User: Which surface of the target does this antibody Fv cover? The target is a bacterial ATP-binding protein, or possibly one domain of it.

Target: MGMAANEIERRILKALPDAIVEIRDLAGDGDHYAATVTSEAFRGKTRVQQHQMVNAAFGEDMGTVLHSLALQTKAPD

Starting binder: VH: QVQLVQSGAEVKKPGASVKVSCKASGYTFTTFRLNWVRQAPGQGLEWMGEIKPVLDFTYYDEKFQGRVTMTRDTSISTAYMELSRLRSDDTAVYYCARADKGYTRSLAYWGQGTTVTVSS VL: DIQMTQSPSFLSASVGDRVTITCRASQSIYRYLAWYQQKPEKAPKRLIYKANTLQSGVPSRFSGSGSGTEFTLTISSLQPEDFATYYCQQGLGWLLTFGQGTKLEIK

Computed backbone of the complex, before any changes:
Amino acid sequence: MGMAANEIERRILKALPDAIVEIRDLAGDGDHYAATVTSEAFRGKTRVQQHQMVNAAFGEDMGTVLHSLALQTKAPD
Amino acid sequence: QVQLVQSGAEVKKPGASVKVSCKASGYTFTTFRLNWVRQAPGQGLEWMGEIKPVLDFTYYDEKFQGRVTMTRDTSISTAYMELSRLRSDDTAVYYCARADKGYTRSLAYWGQGTTVTVSS
Amino acid sequence: DIQMTQSPSFLSASVGDRVTITCRASQSIYRYLAWYQQKPEKAPKRLIYKANTLQSGVPSRFSGSGSGTEFTLTISSLQPEDFATYYCQQGLGWLLTFGQGTKLEIK
């Protein structure tokens, strides 16, 4: 059993307080998620840097408690 | 076409609780965030918190943490705000309001307001 | 917590006047500022969002400008229906903050 969607969002918001997060449970199983994260902190960053910033919110839980999180990241229009 | 219709006025005694409802129509309820904002008589607007209905995710102003609970029933497109341990300074008009989709957290659509009076 | 300060708190003006209301944020909110109009016993009505984008159906005499920490609402030629209270609101973070309001009265 992986991390709940609410906890995923809470972690992202703690790291990126301005973010708008849209989370989808891909398989309906509470284990495989996709997240779209929009933040001003992403402006001027590469896609790799943006993903690293989101992944840092989970630290050691990545790969243990949080199995799969597919990311889309962008700065606001 | 977007409408937010709130429950009627309430009169409560100190120490009681009040639960205000906000029924949404004209849009897909689960895809927009809903906010609660109150206004005491003669005073400005005070943000209380936000609910994201798809995830039942809530976020409260620290001032109300521990006294406010925001919930929703997606089957009837309705959000609720419950405020407990009421005091006389909780007398206010309570509004629900819908945030935009996307990045800006501004409030295009507002309910008509629900007057809650707390008196002995 | 982002503090929003409006000035002036009260403004007296005549029909036809050009009116300017200022809102200052305690830290940069980029352009994530909205303006609201509220008439007595009515819900607020959003006029402007993203600092300078006019809400559909709002008369073009209303305009907004600014970014960062200082923002301005301008009414180019005041009409009788514009006498109301105006609020700015920051929407950068998850905690929404309103200015204290500017009451616009008939001179």

Reply: It covers a largely acidic patch running from the helix bearing target E9, through D18 and the strand around I20, to E40 and the C-terminal tail. The structures and binding changes here are all computed predictions, not measurements. HC and LC mark the binder's heavy and light chains, each numbered sequentially.

User: The first trial is HC Y103E + LC K50M. HC Y103, in CDR-H3, hydrogen-bonds to target D18 and lies against I20, T38, E40 and P76, while LC K50 has no lasting contact. Would swapping the start for this variant improve our hit?

Reply: No, it's a predicted setback, so the start remains the reference, our best design so far. The variant has no reliable pose. Glutamate near target D18 and E40 may be repelled, though the two substitutions can't be judged separately.

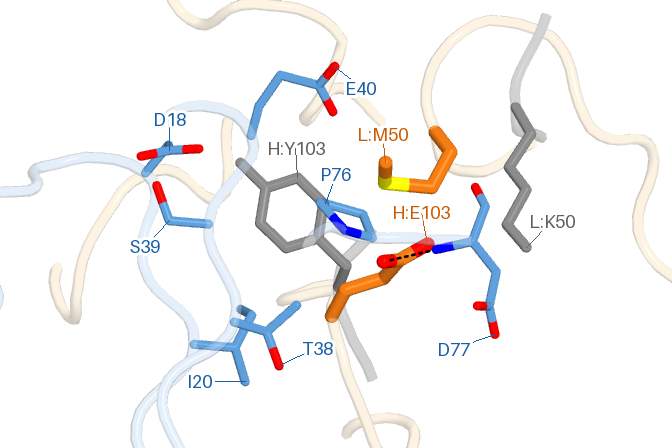
HC Y103E + LC K50M near target D18, I20, E40 and P76, with old side chains gray, new ones orange and target residues blue. The close-ups each come from a single predicted structure, whose polar contacts are dashed; the text follows the consensus of the predictions, so the two can differ.

User: HC K52, in CDR-H2, forms a salt bridge with target E9 and hydrogen-bonds to the V21 backbone. LC Y30, in CDR-L1, rests on target E40. Where does HC K52D + LC Y30K land relative to the reference?

Reply: Below it in predicted binding, with an uncertain placement. Aspartate would turn an attraction to target E9 into a repulsion, and losing the LC tyrosine may also contribute.

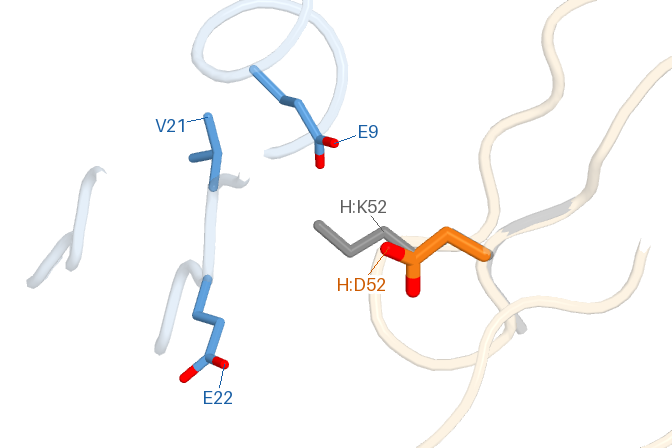
HC K52D overlaid on the reference pose, beside target E9, V21 and E22.

User: How's binding affected by HC Y103I alone, which replaces the ring lying across target D18, I20 and P76?

Reply: Negatively, according to the prediction. No dependable pose emerges, but the result suggests that hydrophobicity isn't enough here: isoleucine lacks tyrosine's reach, flat face and hydroxyl.

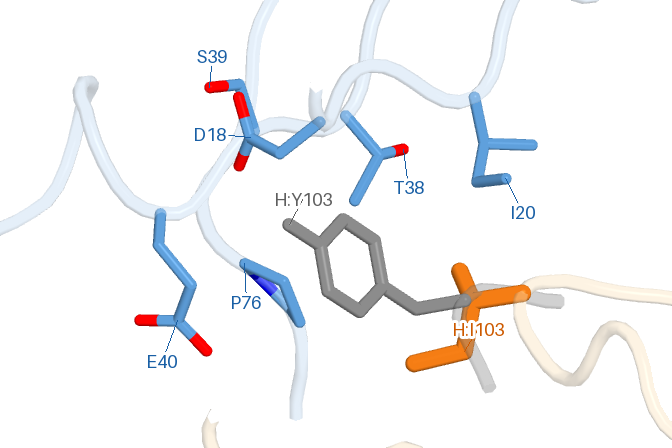
HC Y103I among target D18, I20, T38, E40 and P76.

User: LC L92, in CDR-L3, sits against target D18. True or false: LC L92F would boost the binder's affinity.

Reply: True, predicted affinity rises sharply, and this variant becomes the reference. Phenylalanine keeps the contact with target D18 and also reaches E40. Its broader ring probably fills space between them that leucine leaves open.

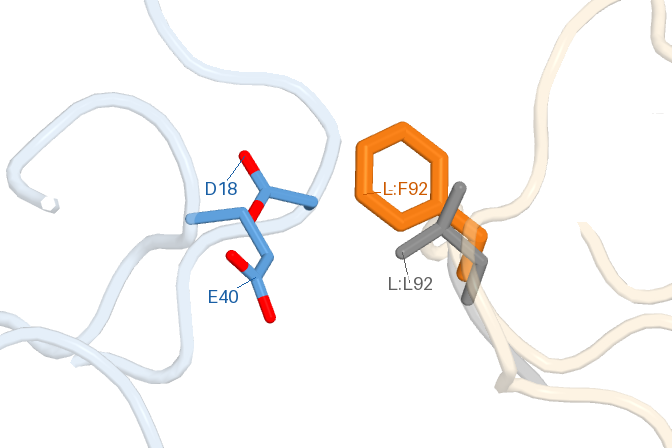
LC L92F beside target D18 and E40.

User: In the new reference, HC Y103 still hydrogen-bonds to target D18 and touches E40. Does HC Y103R strengthen binding?

Reply: No, modelled binding gets much weaker, and the arginine can't be placed with confidence. A positive charge might seem suited to two acidic neighbours, but the site also includes target I20, T38 and P76, which plausibly favor a ring.

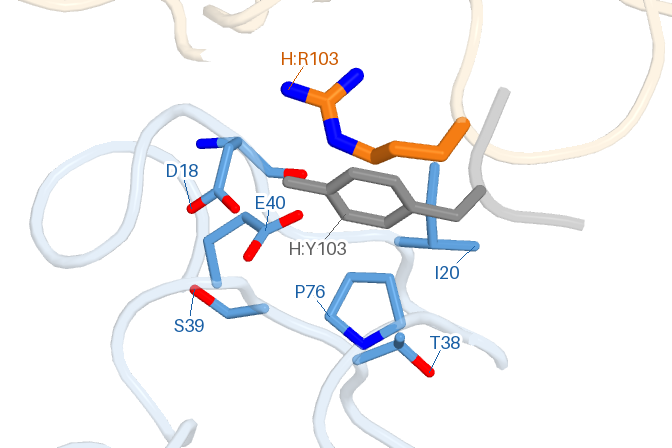
HC Y103R with target D18, I20, T38, E40 and P76.

User: Would trading that same tyrosine and its bond to target D18 for a neutral amide, HC Y103Q, improve our hit?

Reply: No, it's a large predicted setback, with no trustworthy geometry. Glutamine can form hydrogen bonds, so that ability alone apparently doesn't replace aromatic packing.

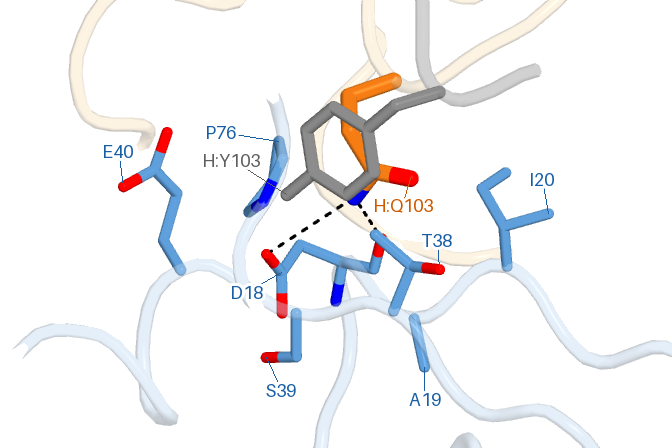
HC Y103Q surrounded by target D18, A19, I20, E40 and P76.

User: HC T58, in CDR-H2, only grazes target R10. Where does HC T58Y land relative to the reference?

Reply: Far below it in the prediction, and without a settled pose. So faint a contact doesn't explain the drop, though the bulky ring might disturb the loop.

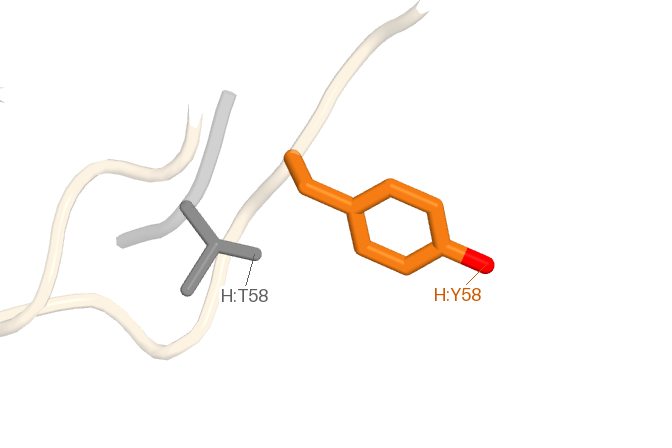
HC T58Y, with no target residue close enough to be drawn.

User: Next door, HC F57 leans on target A5, N6 and E9. How's binding affected by HC F57Y + HC Y103I, which also replaces the tyrosine at target D18?

Reply: Very negatively, as computed, and the new contacts are uncertain. HC Y103I is already unfavorable alone in the starting design, so this trial says little about adding a hydroxyl at HC 57.

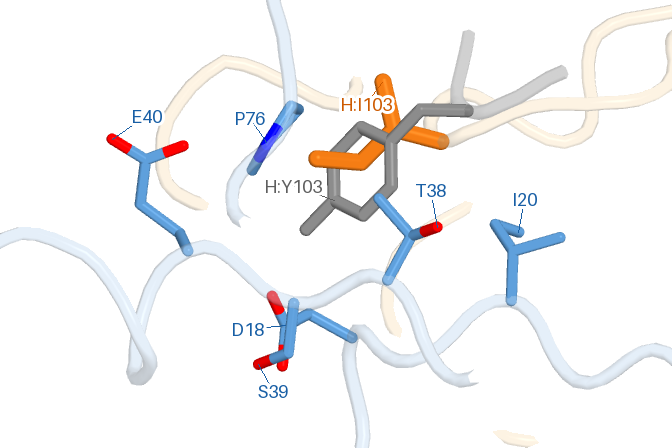
HC Y103I near target D18, I20, T38, E40 and P76.

User: True or false: LC Y30K on its own, putting lysine in place of the ring on target E40, would boost affinity.

Reply: False; expected affinity falls steeply. There is no reliable structure in which to look for a salt bridge. The ring's packing may be worth more than an exposed charge pair, which has to compete with water.

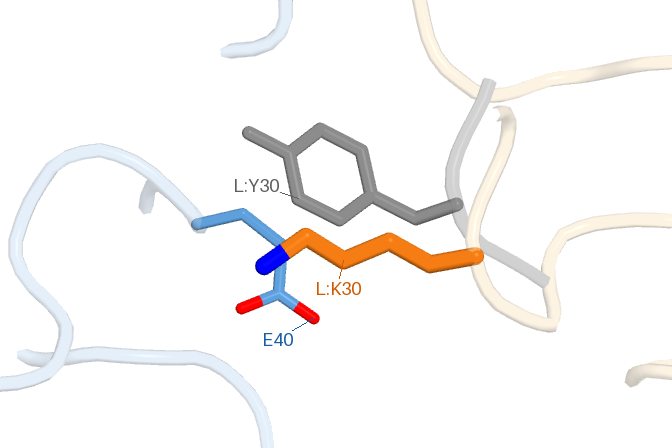
LC Y30K next to target E40.

User: Does LC Y30R, at that same contact with target E40, strengthen binding?

Reply: No, predicted binding is again much weaker, and the pose is unresolved. With both basic residues losing ground, the likelier need here is tyrosine's shape rather than an opposite charge.

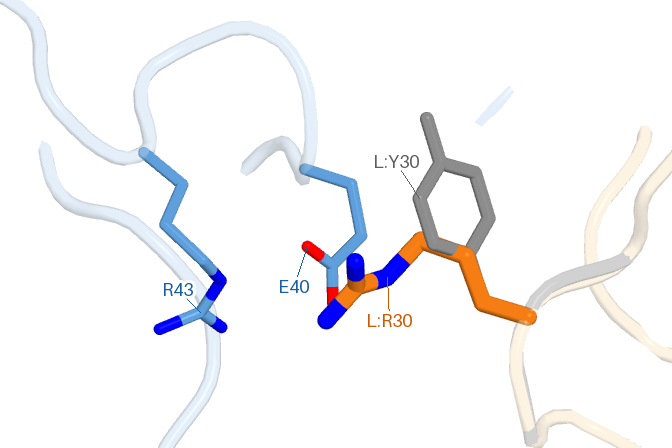
LC Y30R overlaid on the reference pose, near target E40 and R43.

User: LC Y32, in CDR-L1, touches and hydrogen-bonds to target E40, and LC F92 spans target D18 and E40. Would moving to LC Y32R + LC F92W improve our hit?

Reply: No, the prediction is a major setback, with no clear binding arrangement. Arginine may lose the tyrosine's fit, or tryptophan may be too large for the space, and this trial can't tell which.

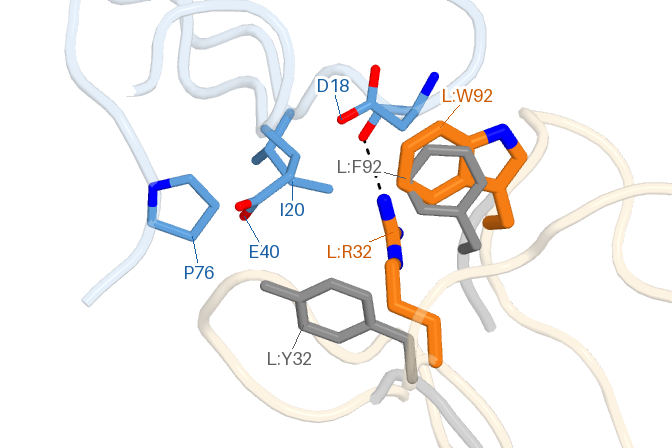
LC Y32R + LC F92W with target D18, I20, E40 and P76.

User: In CDR-H2, HC L55 brushes target I23, while HC F57 lies on the target helix at A5, N6 and E9. Where does HC L55D + HC F57Y land?

Reply: Far below the reference in modelled binding, and its placement is doubtful. Aspartate may be a poor neighbour for hydrophobic I23 on an already acidic target. HC F57Y appears in both this pair and an earlier losing one, but neither isolates its effect.

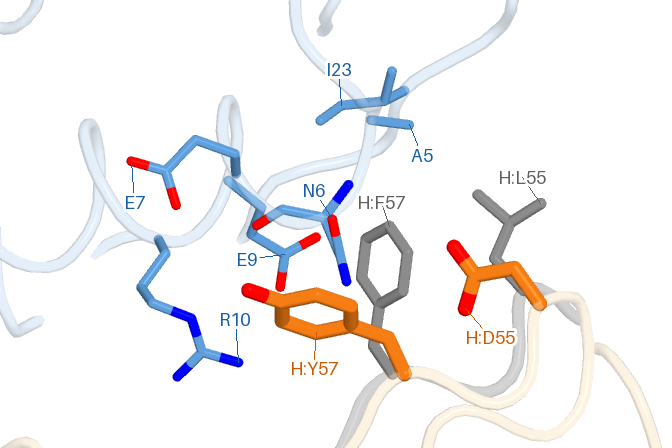
HC L55D + HC F57Y overlaid on the reference pose, near target A5, N6, E9 and I23.

User: HC G102, in CDR-H3, makes only glancing contact with target I20. How's binding affected by HC G102P?

Reply: Negatively, by a wide predicted margin, and no firm pose results. Proline restricts a backbone that glycine leaves flexible, which could pull the neighbouring HC Y103 out of position.

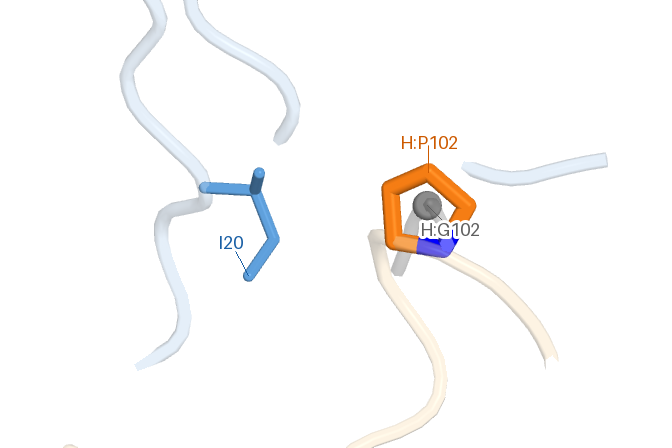
HC G102P beside target I20.

User: HC D56, in CDR-H2, has no consistent target contact, and LC G93, in CDR-L3, just skims target P17 and D18. True or false: HC D56G + LC G93I would boost affinity.

Reply: True, computed affinity goes up greatly, and both substitutions join LC L92F in the reference. LC I93 settles against target P17, HC Y103 gains contact with target S39, and HC G56 has no steady partner. Isoleucine plausibly gives the proline ring a hydrophobic surface to meet. Removing aspartate could also ease charge repulsion or relax CDR-H2, so neither substitution gets sole credit.

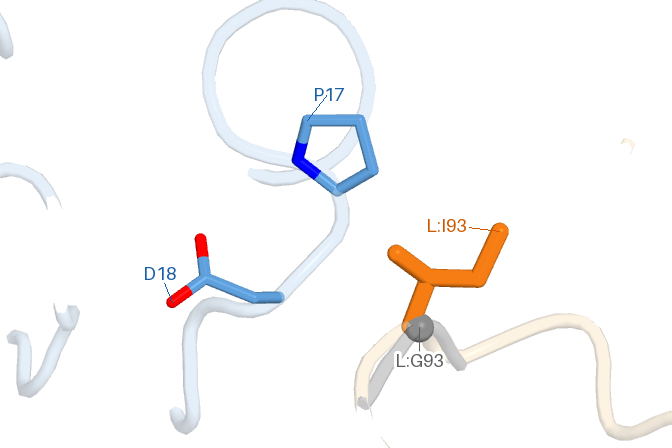
LC G93I next to target P17 and D18.

User: HC Y103 still hydrogen-bonds to target D18. LC W94, in CDR-L3, covers target L13 and P17 and shares a backbone hydrogen bond with P17. Does HC Y103F + LC W94L strengthen binding?

Reply: No, predicted binding gets weaker. HC F103 keeps most of the packing and adds target A19, but loses the D18 hydrogen bond and the E40 contact. LC L94 scarcely reaches target P17 and leaves L13, while HC Y59 loses its hold on target E9 and R10. The missing hydroxyl, the smaller LC side chain or both could be responsible.

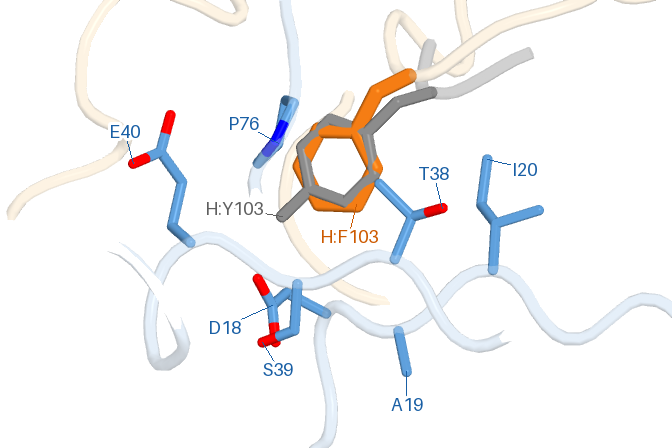
HC Y103F among target D18, A19, I20, T38, S39, E40 and P76.

User: HC R105, in CDR-H3, lies against target D18 and hydrogen-bonds to the backbone of D18 and A19. Would swapping the reference for HC R105N improve our hit?

Reply: No, it's a large computed setback. HC N105 makes no stable target contact, and a new hydrogen bond from HC Y103 to the target D18 backbone doesn't compensate. Asparagine is probably too short to reach the carbonyls that arginine engages, and it also gives up a positive charge.

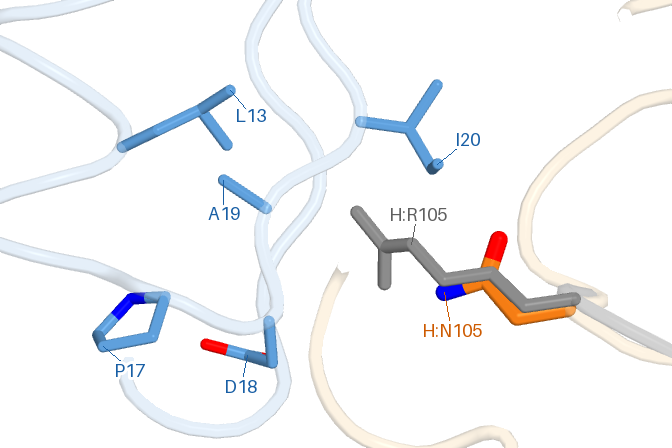
HC R105N near target P17, D18, A19 and I20.

User: Which design is best overall?

Reply: It carries HC D56G + LC L92F + LC G93I. Its predicted binding is far better than the start's, and its interface is modelled with confidence.

Final binder: VH: QVQLVQSGAEVKKPGASVKVSCKASGYTFTTFRLNWVRQAPGQGLEWMGEIKPVLGFTYYDEKFQGRVTMTRDTSISTAYMELSRLRSDDTAVYYCARADKGYTRSLAYWGQGTTVTVSS VL: DIQMTQSPSFLSASVGDRVTITCRASQSIYRYLAWYQQKPEKAPKRLIYKANTLQSGVPSRFSGSGSGTEFTLTISSLQPEDFATYYCQQGFIWLLTFGQGTKLEIK

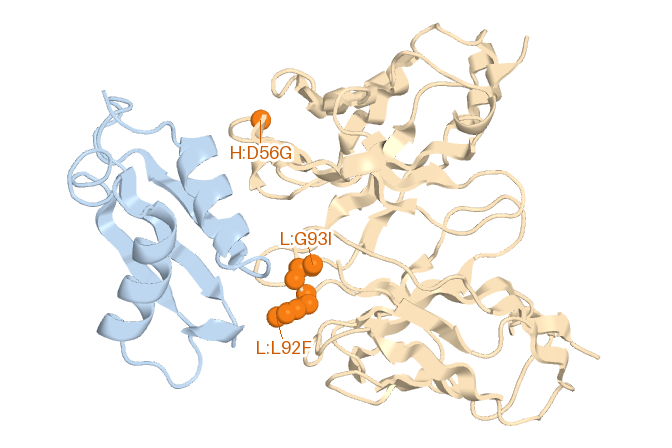
The whole final complex, with the target pale blue, the binder pale orange and side chains that differ from the start as orange spheres.

User: What does this target want from a binder?

Reply: The predictions favor aromatic rings around target D18 and E40: tyrosine at HC 103 and LC 30, and phenylalanine at LC 92. Paired substitutions also point, less firmly, to tyrosine at LC 32 and to hydrophobic cover for target P17 and L13 from LC I93 and LC W94, with the isoleucine accompanied by glycine at HC 56. Along the target helix, HC F57 and HC Y59 supply more aromatic contact.

Long basic side chains appear useful where they have specific partners, as HC K52 does in target E9 and HC R105 does in the target backbone at D18 and A19.

The predictions argue against trading interface tyrosines for charged residues merely because the target is acidic. They also disfavor shortening HC R105 to asparagine, stiffening HC 102 with proline or enlarging HC 58 to tyrosine. Aspartate at HC 52 or HC 55 is suspect too, though each is seen only in a pair. Overall, they favor keeping the existing hydrogen bonds and adding hydrophobic packing from CDR-L3.